Successive mutations in a minibinder against an actinomycete methyltransferase domain-containing protein

The target was a methyltransferase domain-containing protein from Actinomycetes, and the binder was a minibinder of 68 residues.

Target sequence: MSDPYERSAEYLDILIAESWEPLAPALADALSNVRARTGAVVDLGAGSGRGVRVICDALPQTPVLAVEPSAAMRAVLLARVHEADELRERVTVVPGDCAGVDWPDGVRAVVALNMIGHLPPGQRRALWGRAARQLAPGGALVFNLAPPFTPVEVERVRTARVVVGELEYEGWASARPTGADEITWRMDYGVLRQGRPLAGASVEYRWWVTTEGALAAEVAEAGLVLRRTGDSGLGLCVLERVSDPASQVG

Starting binder sequence: MFFFFGFALYFLFSKDNKDDFEQLKKLRDELMEKLKKAGSDEKKKILKEYDKKFNELFLKMAKKYKED

Predicted starting complex, target first:
Amino acid sequence: MSDPYERSAEYLDILIAESWEPLAPALADALSNVRARTGAVVDLGAGSGRGVRVICDALPQTPVLAVEPSAAMRAVLLARVHEADELRERVTVVPGDCAGVDWPDGVRAVVALNMIGHLPPGQRRALWGRAARQLAPGGALVFNLAPPFTPVEVERVRTARVVVGELEYEGWASARPTGADEITWRMDYGVLRQGRPLAGASVEYRWWVTTEGALAAEVAEAGLVLRRTGDSGLGLCVLERVSDPASQVG
Amino acid sequence: MFFFFGFALYFLFSKDNKDDFEQLKKLRDELMEKLKKAGSDEKKKILKEYDKKFNELFLKMAKKYKED
Repeated sequence: MSDPYERSAEYLDILIAESWEPLAPALADALSNVRARTGAVVDLGAGSGRGVRVICDALPQTPVLAVEPSAAMRAVLLARVHEADELRERVTVVPGDCAGVDWPDGVRAVVALNMIGHLPPGQRRALWGRAARQLAPGGALVFNLAPPFTPVEVERVRTARVVVGELEYEGWASARPTGADEITWRMDYGVLRQGRPLAGASVEYRWWVTTEGALAAEVAEAGLVLRRTGDSGLGLCVLERVSDPASQVG
Repeated sequence: MFFFFGFALYFLFSKDNKDDFEQLKKLRDELMEKLKKAGSDEKKKILKEYDKKFNELFLKMAKKYKED
């Protein structure tokens, strides 16, 4: 089966770099508030490893399981992990997705940034159930949710532009509704030299939209509670196990 | 599985758009407060109302970055 993110891997790390400037301290803050002090951290959809770096810096001496289904993205991830001694000692990179990967019991935290909408509602509910079973007491699942929250059309917008040497790299996004609670994003990557197109790629991603309020109800069915983290507008959400699911809030 | 979508949305909301970003945050705070106070019969109605408000604000913000 071809890797649907293979064509993104060439461009993605440099195009997301700027967005991690505010995201990194927000993730670090969320992780600093996790009450569990032992157990591994699982990074679902680890991508090029920018989140892995933050996790390792924020939680010293903690082992990290970095899960990334794309072989092309894992190549970038492994290079990043290998070049830093402290990451090499603690980070295990595995193929797979959230449905197929085994987690250890007693996980300190799960990080699922920029990936929740990839999950159809049934798979999303399965993720919540797994978290409820396998988080340590005081552990947390950290994810983000950003609009659109219902299916809408989005006209093509440039999301990033980066210059490396003599080449300009661009990312563009557009979206269209493709079903109940579903949109399809189109990402266009371009490489230019002196303003002239030189190379590019296009990929499409299905995305199941929802709201924070609807998710709060959804995770409660699995015995989790949704809390906001900090005062950021970055859409970071934290899920925690209820201490007594049958009598929480009651 | 890695998806660039979340970074595209982050870029639209955080760069040079502080007033609209604060409005998004205020809408989220309003929704959560209304859901705390609502009986179970009212929650679906509140969610539908706010779905519309969120999408309108998102599209307003996206127009600032559309292709020339």

All structures and binding effects described here were computed by models; none was measured in an experiment.

The first variant carried p.Phe5Tyr, near the start of the binder's first helix, and ranked about the same as the starting design. Phe5 had made no steady contact with the target, whereas Tyr5 packed against the target's Trp185. One added aromatic contact was apparently too little to matter. The mutation was not kept.

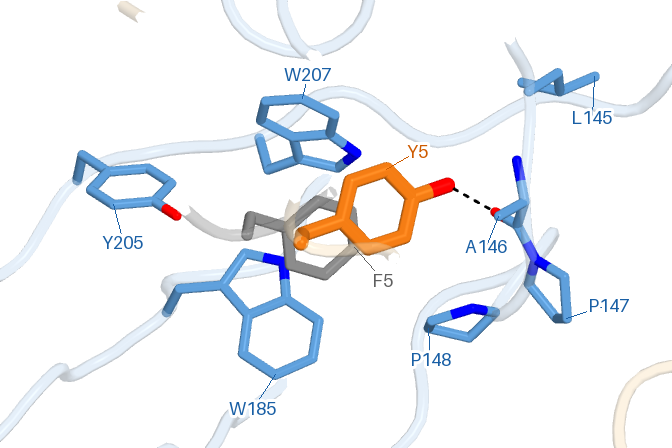
Close-up of p.Phe5Tyr, with the old side chain in gray, the new one in orange and target residues, including Trp185, Tyr205 and Trp207, in blue. The close-ups each come from a single predicted structure, whose polar contacts are dashed; the text goes by what most predictions agree on, which may be fewer bonds.

In the next variant, p.Tyr10Met changed a residue further along the same helix. It was predicted to be harmless, with no real gain or loss. Neither Tyr10 nor Met10 held a steady contact with the target, which probably explains the result, although Met1 and Phe2 of the binder each lost a minor contact. The starting design remained the best design so far.

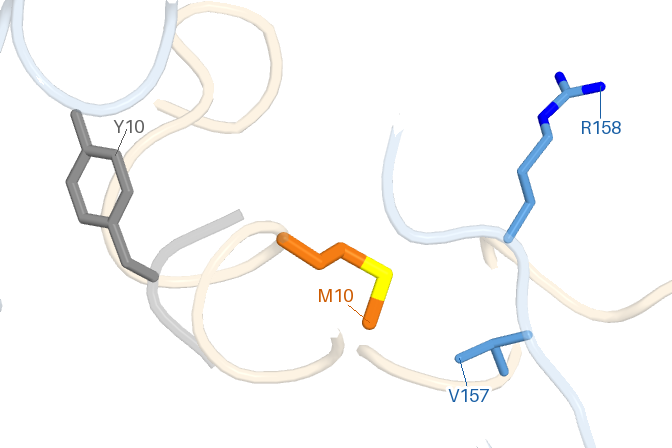
Close-up of p.Tyr10Met, with the old binder laid onto the new pose and target residues Val157 and Arg158 drawn.

Two mutations were then combined: p.Phe2Arg in the N-terminal loop and p.Lys66Thr in the C-terminal loop. The pair ranked level with the starting design and was set aside. Phe2 had packed on the target's Leu12, Gly47 and Met73; Arg2 instead formed a salt bridge with Glu68. At the other end, Lys66 had paired with the target's Glu155, and the uncharged Thr66 could only pack against it. One salt bridge was gained and another lost, which may be why the result was even, but the binder also shifted in its pose, so the two effects cannot be separated.

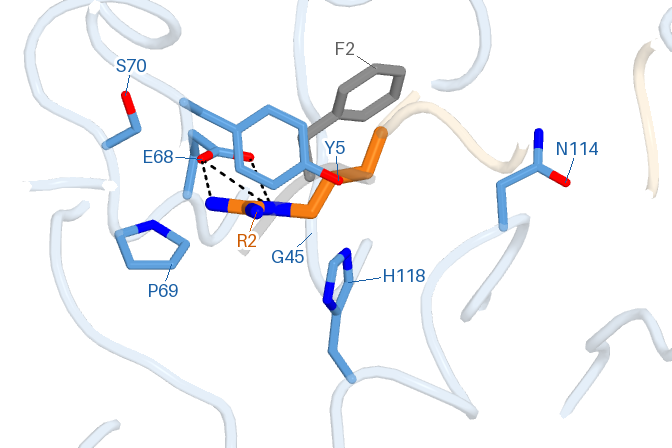
Close-up of p.Phe2Arg, with target residues including Gly45, Glu68 and Pro69.

The following variant joined p.Phe3Gly, in the N-terminal loop, with p.Phe58Val, in the third helix. It ranked far worse than the starting design and was rejected. Phe3 had packed on the target's His118, Tyr205 and Trp207, and Phe58 on Pro147, Pro148 and Val154. With both changed, the model no longer placed the binder with any confidence. Glycine has no side chain to pack and valine is smaller than phenylalanine, so a loss of hydrophobic contact is the likely cause, though the share of each mutation is unknown.

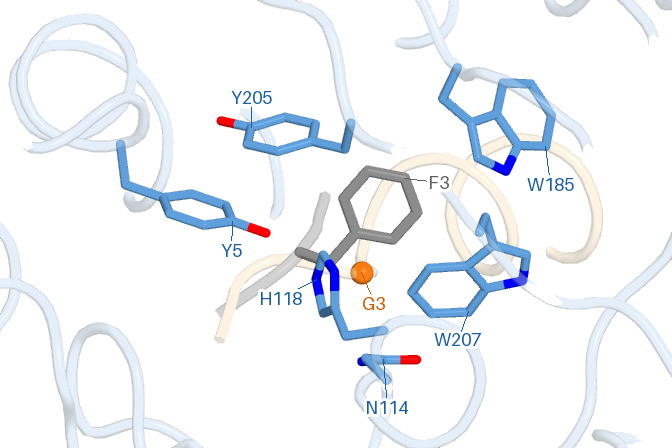
Close-up of p.Phe3Gly, with target residues including His118, Tyr205 and Trp207.

Next came p.Phe2Asp, in the N-terminal loop, together with p.Leu47Asp, in the third helix. This variant was predicted to bind far better than the starting design, and both mutations were carried forward. Leu47 had only packed on the target's Gly213, while the side chain of Asp47 hydrogen-bonded to Thr211 and to the backbone of Ala214. Asp2 packed on Tyr5, and its own backbone hydrogen-bonded to His118. A polar side chain seems to suit the polar groups around Thr211 better than leucine did, but the two mutations were never tested apart.

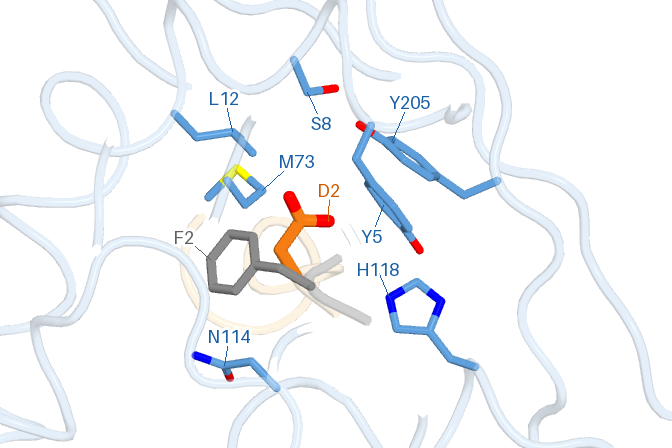
Close-up of p.Phe2Asp, with target residues including Tyr5, Leu12, Met73 and His118.

On this new background, p.Arg28Met in the second helix was paired with p.Asn55Asp in the third. The variant ranked far worse, and neither mutation was kept. Arg28 had formed a salt bridge with the target's Glu212 and a side-chain hydrogen bond to the backbone of Leu145. Met28, which has no charge, made only faint contact with Pro147, Phe149, Arg228 and Ser232. Asp55 kept the bond to Thr150 and added others to the backbone of Phe149 and Thr150. The lost salt bridge may account for much of the damage, but this pair alone could not show it.

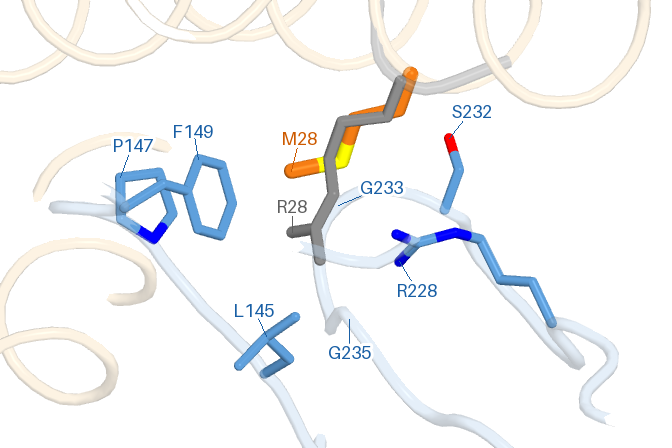
Close-up of p.Arg28Met, with target residues including Leu145, Phe149, Arg228 and Ser232.

A variant with p.Leu12Gln, in the first helix, and p.Leu31Lys, in the second, was predicted to bind worse than the best design so far, which stood unchanged. Leu12 had packed on the target's Thr159, and Gln12 scarcely reached it. Position 31 was marginal throughout: Leu31 grazed Glu212 and Lys31 grazed Gly213. The polar glutamine was probably a poorer packing partner than leucine, although the lysine may also have contributed.

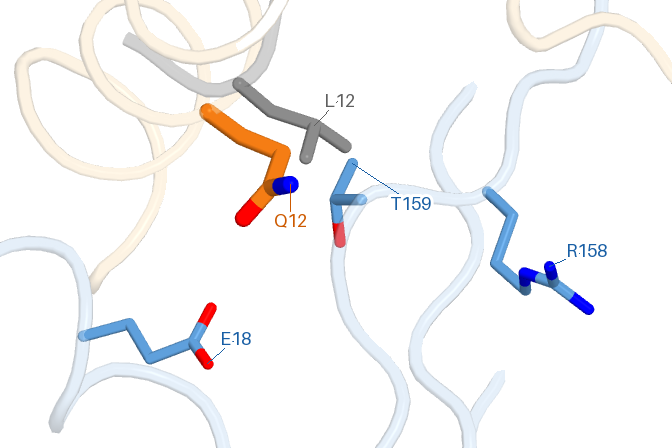
Close-up of p.Leu12Gln, with target residues Glu18, Arg158 and Thr159.

p.Asn55Asp was then tried alone, and it was predicted to be harmful. Its local contacts do not explain this, since Asp55 still hydrogen-bonded to the target's Thr150 and gained side-chain bonds to the backbone of Phe149 and Thr150. The losses lay elsewhere: Lys25 no longer paired with Asp231, Arg28 let go of the backbone of Leu145, and Asp47 lost its bond to Thr211. Asn55 was retained.

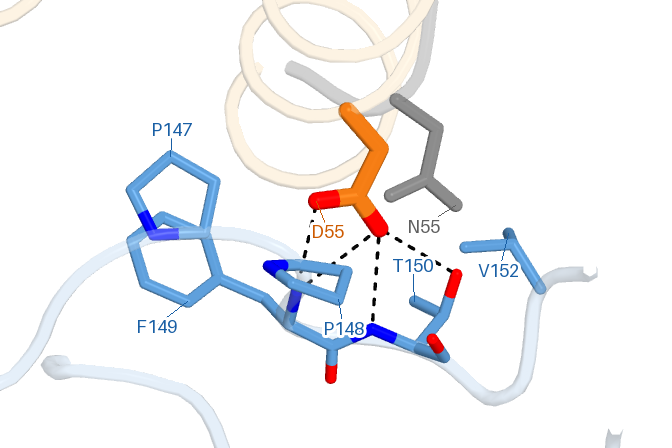
Close-up of p.Asn55Asp, with target residues Pro147, Pro148, Phe149, Thr150 and Val152.

In the variant that followed, p.Leu24Phe in the second helix accompanied p.Lys66Arg in the C-terminal loop. It ranked better than the best design so far, and both mutations were carried forward. Leu24 had only grazed the target's Pro147, whereas Phe24 packed on Pro147 and Phe149. Arg66 kept the salt bridge with Glu155 and also packed on Val157. The larger aromatic ring and the retained positive charge both fit the improvement, and the model does not say which counted for more.

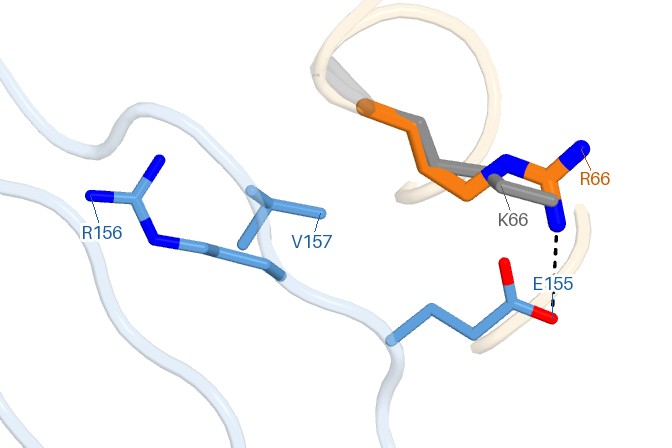
Close-up of p.Lys66Arg, with target residues Glu155, Arg156 and Val157.

p.Arg28Lys was next combined with p.Glu67Met, in the C-terminal loop. The result ranked far worse, so Arg28 and Glu67 stayed. Lys28 preserved the salt bridge with the target's Glu212 but lost the bond to the backbone of Leu145 and the packing on Phe149. Met67 packed on Arg158 and Trp172 but, being uncharged, gave up the salt bridge that Glu67 had made with Arg156. Either loss could have contributed.

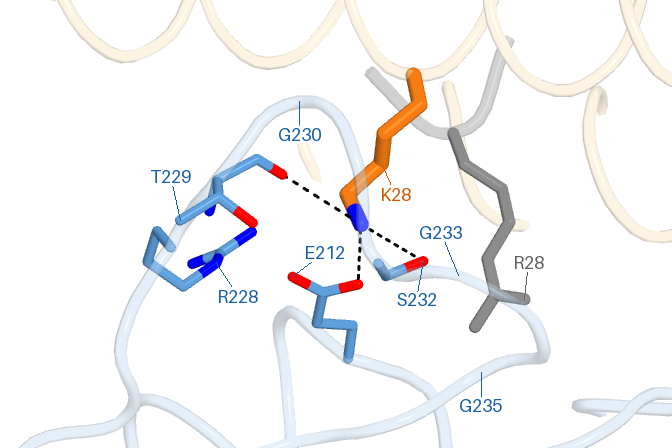
Close-up of p.Arg28Lys, with target residues including Glu212, Thr229, Gly230 and Ser232.

The single mutation p.Met32Leu, in the second helix, was predicted to be helpful and became part of the best design so far. Met32 had packed on the target's Glu212; Leu32 packed on both Glu212 and Arg228. Its neighbors Leu31 and Leu35 also gained contact with Glu212. Closer packing along this helix is a plausible reason, even though Asp51 lost a hydrogen bond to Thr150.

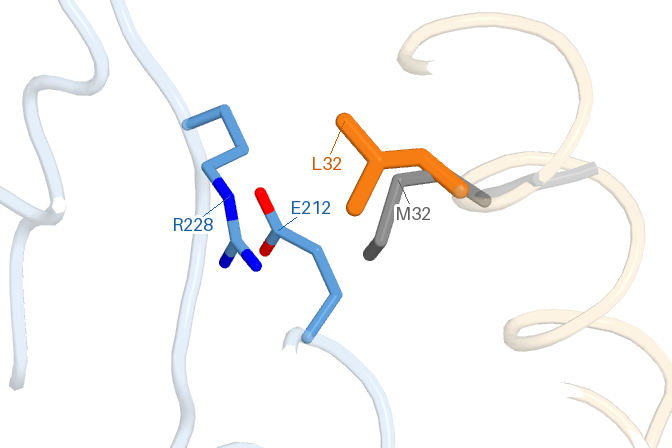
Close-up of p.Met32Leu, with target residues Glu212 and Arg228.

A further variant coupled p.Met1Ser, at the N-terminus, with p.Asn55Asp. It ranked far worse and was discarded. Met1 had packed on the target's Pro69 and His118, contacts that the small, polar Ser1 lost while forming a backbone-to-backbone hydrogen bond with Gly45. Asp55 again gained local bonds, and Arg28 again lost its hold on the backbone of Leu145. The drop could not be assigned to either mutation from this variant.

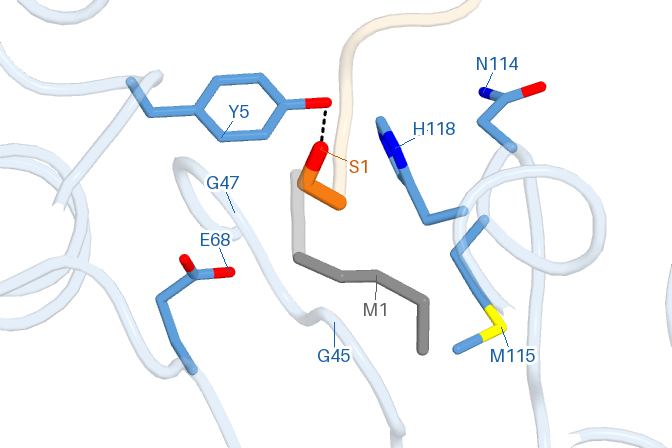
Close-up of p.Met1Ser in the variant that also carried p.Asn55Asp, with the old binder laid onto the new pose and target residues including Gly45, Met115 and His118.

Two neighboring changes in the third helix followed, p.Lys44Glu and p.Asp47Glu. Together they were predicted to be strongly harmful, and the best design so far was left as it was. Lys44 had barely met the target's Ala214, and Glu44 had no steady contact. Asp47 had hydrogen-bonded to Thr211 and to the backbone of Gly213 and Ala214; Glu47 merely brushed Gly213 and Ala214. Both acids carry the same charge, so the longer side chain of glutamate may have been the problem, with some doubt left by the change at position 44.

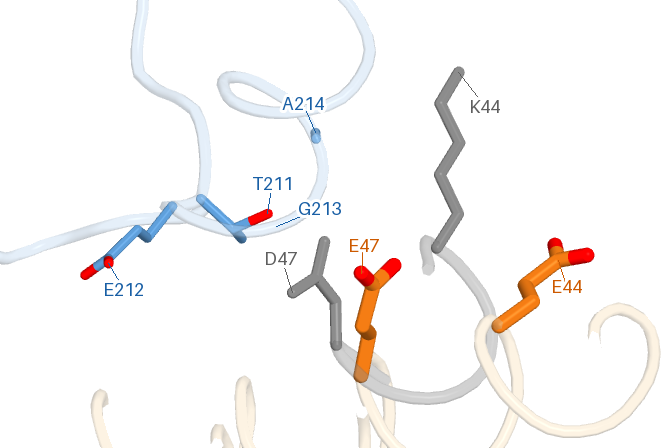
Close-up of p.Asp47Glu and p.Lys44Glu, with target residues Thr211, Glu212, Gly213 and Ala214.

When p.Met1Ser was tested without a partner, it was predicted to be harmless, ranking about the same as the best design so far. Ser1 again lost Pro69 and His118, but it packed on the target's Tyr5 and kept the backbone bond with Gly45. These new contacts may have offset the old ones. Met1 stayed in place.

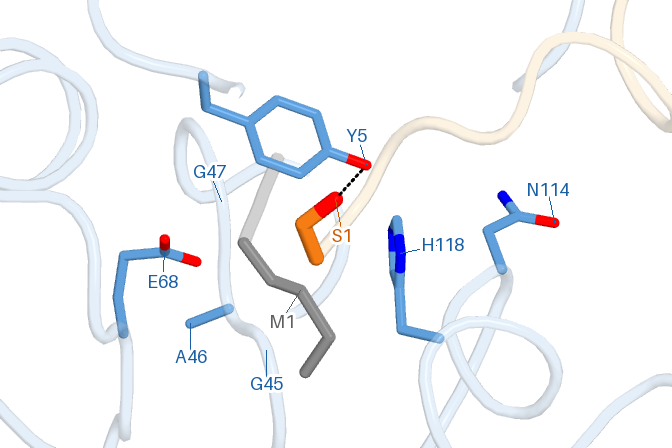
Close-up of p.Met1Ser alone, with the old binder laid onto the new pose and target residues including Tyr5, Gly45 and His118.

p.Lys15Arg, in the first helix, and p.Phe54Glu, in the third, were introduced together, and the variant ranked worse. Arg15 kept the positive charge, yet the salt bridge of Lys15 with the target's Glu18 dwindled to a light touch. Phe54 had packed on Phe149, which Glu54 hardly met. Replacing an aromatic ring with a charged side chain beside Phe149 is a likely cause, but not an isolated one. Neither mutation was adopted.

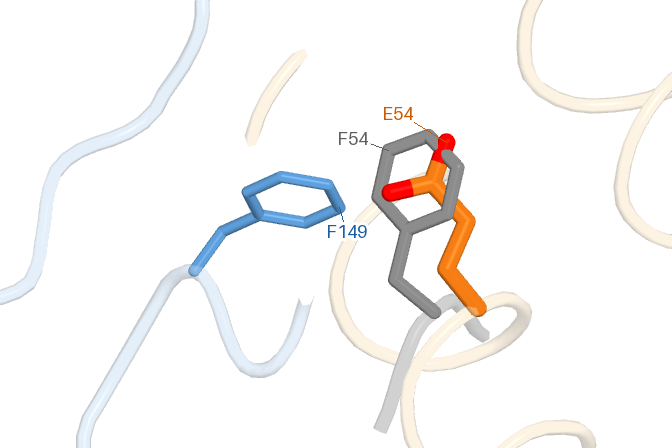
Close-up of p.Phe54Glu, with target residue Phe149.

The last variant combined p.Phe5Met, in the first helix, with p.Leu35Met, in the second, and was predicted to bind far worse. By this stage Phe5 packed on the target's Leu12, Leu15, Ile16, Thr159, Met187 and Tyr189. Met5 kept only Met187 of these and turned to Ala173 and Trp185. Met35 held Gly213 but lost Glu212. The loss of the aromatic ring probably mattered, although Leu35 changed at the same time.

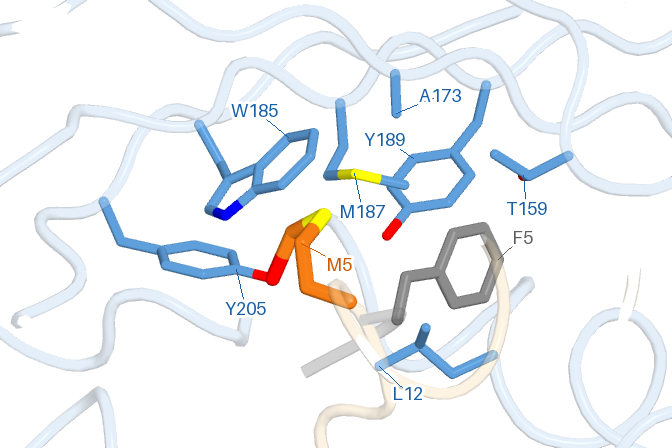
Close-up of p.Phe5Met, with target residues including Leu12, Thr159, Trp185, Met187 and Tyr189.

The overall best design therefore carried p.Phe2Asp, p.Leu24Phe, p.Met32Leu, p.Leu47Asp and p.Lys66Arg. It ranked far better than the starting design, with a confidently predicted interface.

Best binder sequence: MDFFFGFALYFLFSKDNKDDFEQFKKLRDELLEKLKKAGSDEKKKIDKEYDKKFNELFLKMAKKYRED

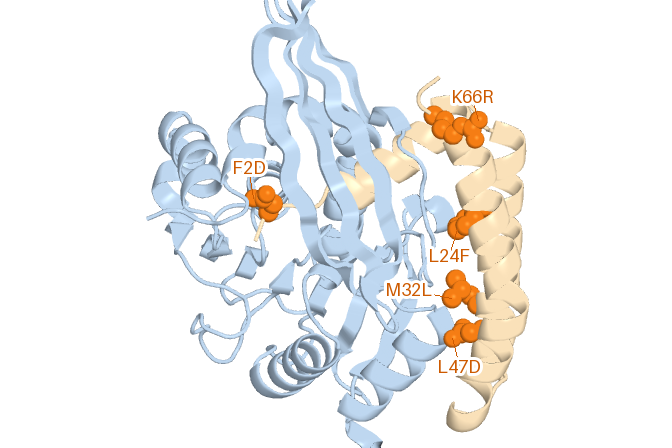
The whole complex, with the target in pale blue, the binder in pale orange and the side chains that differ from the starting design as orange spheres.

Taken together, the predictions favor a binder that meets this target with hydrophobic side chains around a few well-placed polar ones. In the first helix, Phe5 and Leu12 should stay hydrophobic; tyrosine was tolerated at position 5 in the starting design, while methionine and Gln12 appeared only in paired variants that ranked lower. Aromatic residues at positions 24 and 54 suit the target's Pro147 and Phe149, and leucine at position 32 is the best-supported gain, having been tested alone. Arg28 is best left alone, since both variants that replaced it ranked far worse, even when lysine kept the charge, though each carried a second mutation. Aspartate is favored at position 47, facing Thr211 to Ala214, over leucine and probably over glutamate, and aspartate at position 2 came with the same large gain. Asn55 should not become aspartate, which ranked lower alone and in both pairs. A positive charge at position 66 suits Glu155, and the negative charge of Glu67 suits Arg156, though neither was tested alone. Position 1 is more forgiving. The changes to avoid are those that strip away aromatic packing, as p.Phe3Gly with p.Phe58Val did, or that trade a fitted polar contact for a merely similar side chain.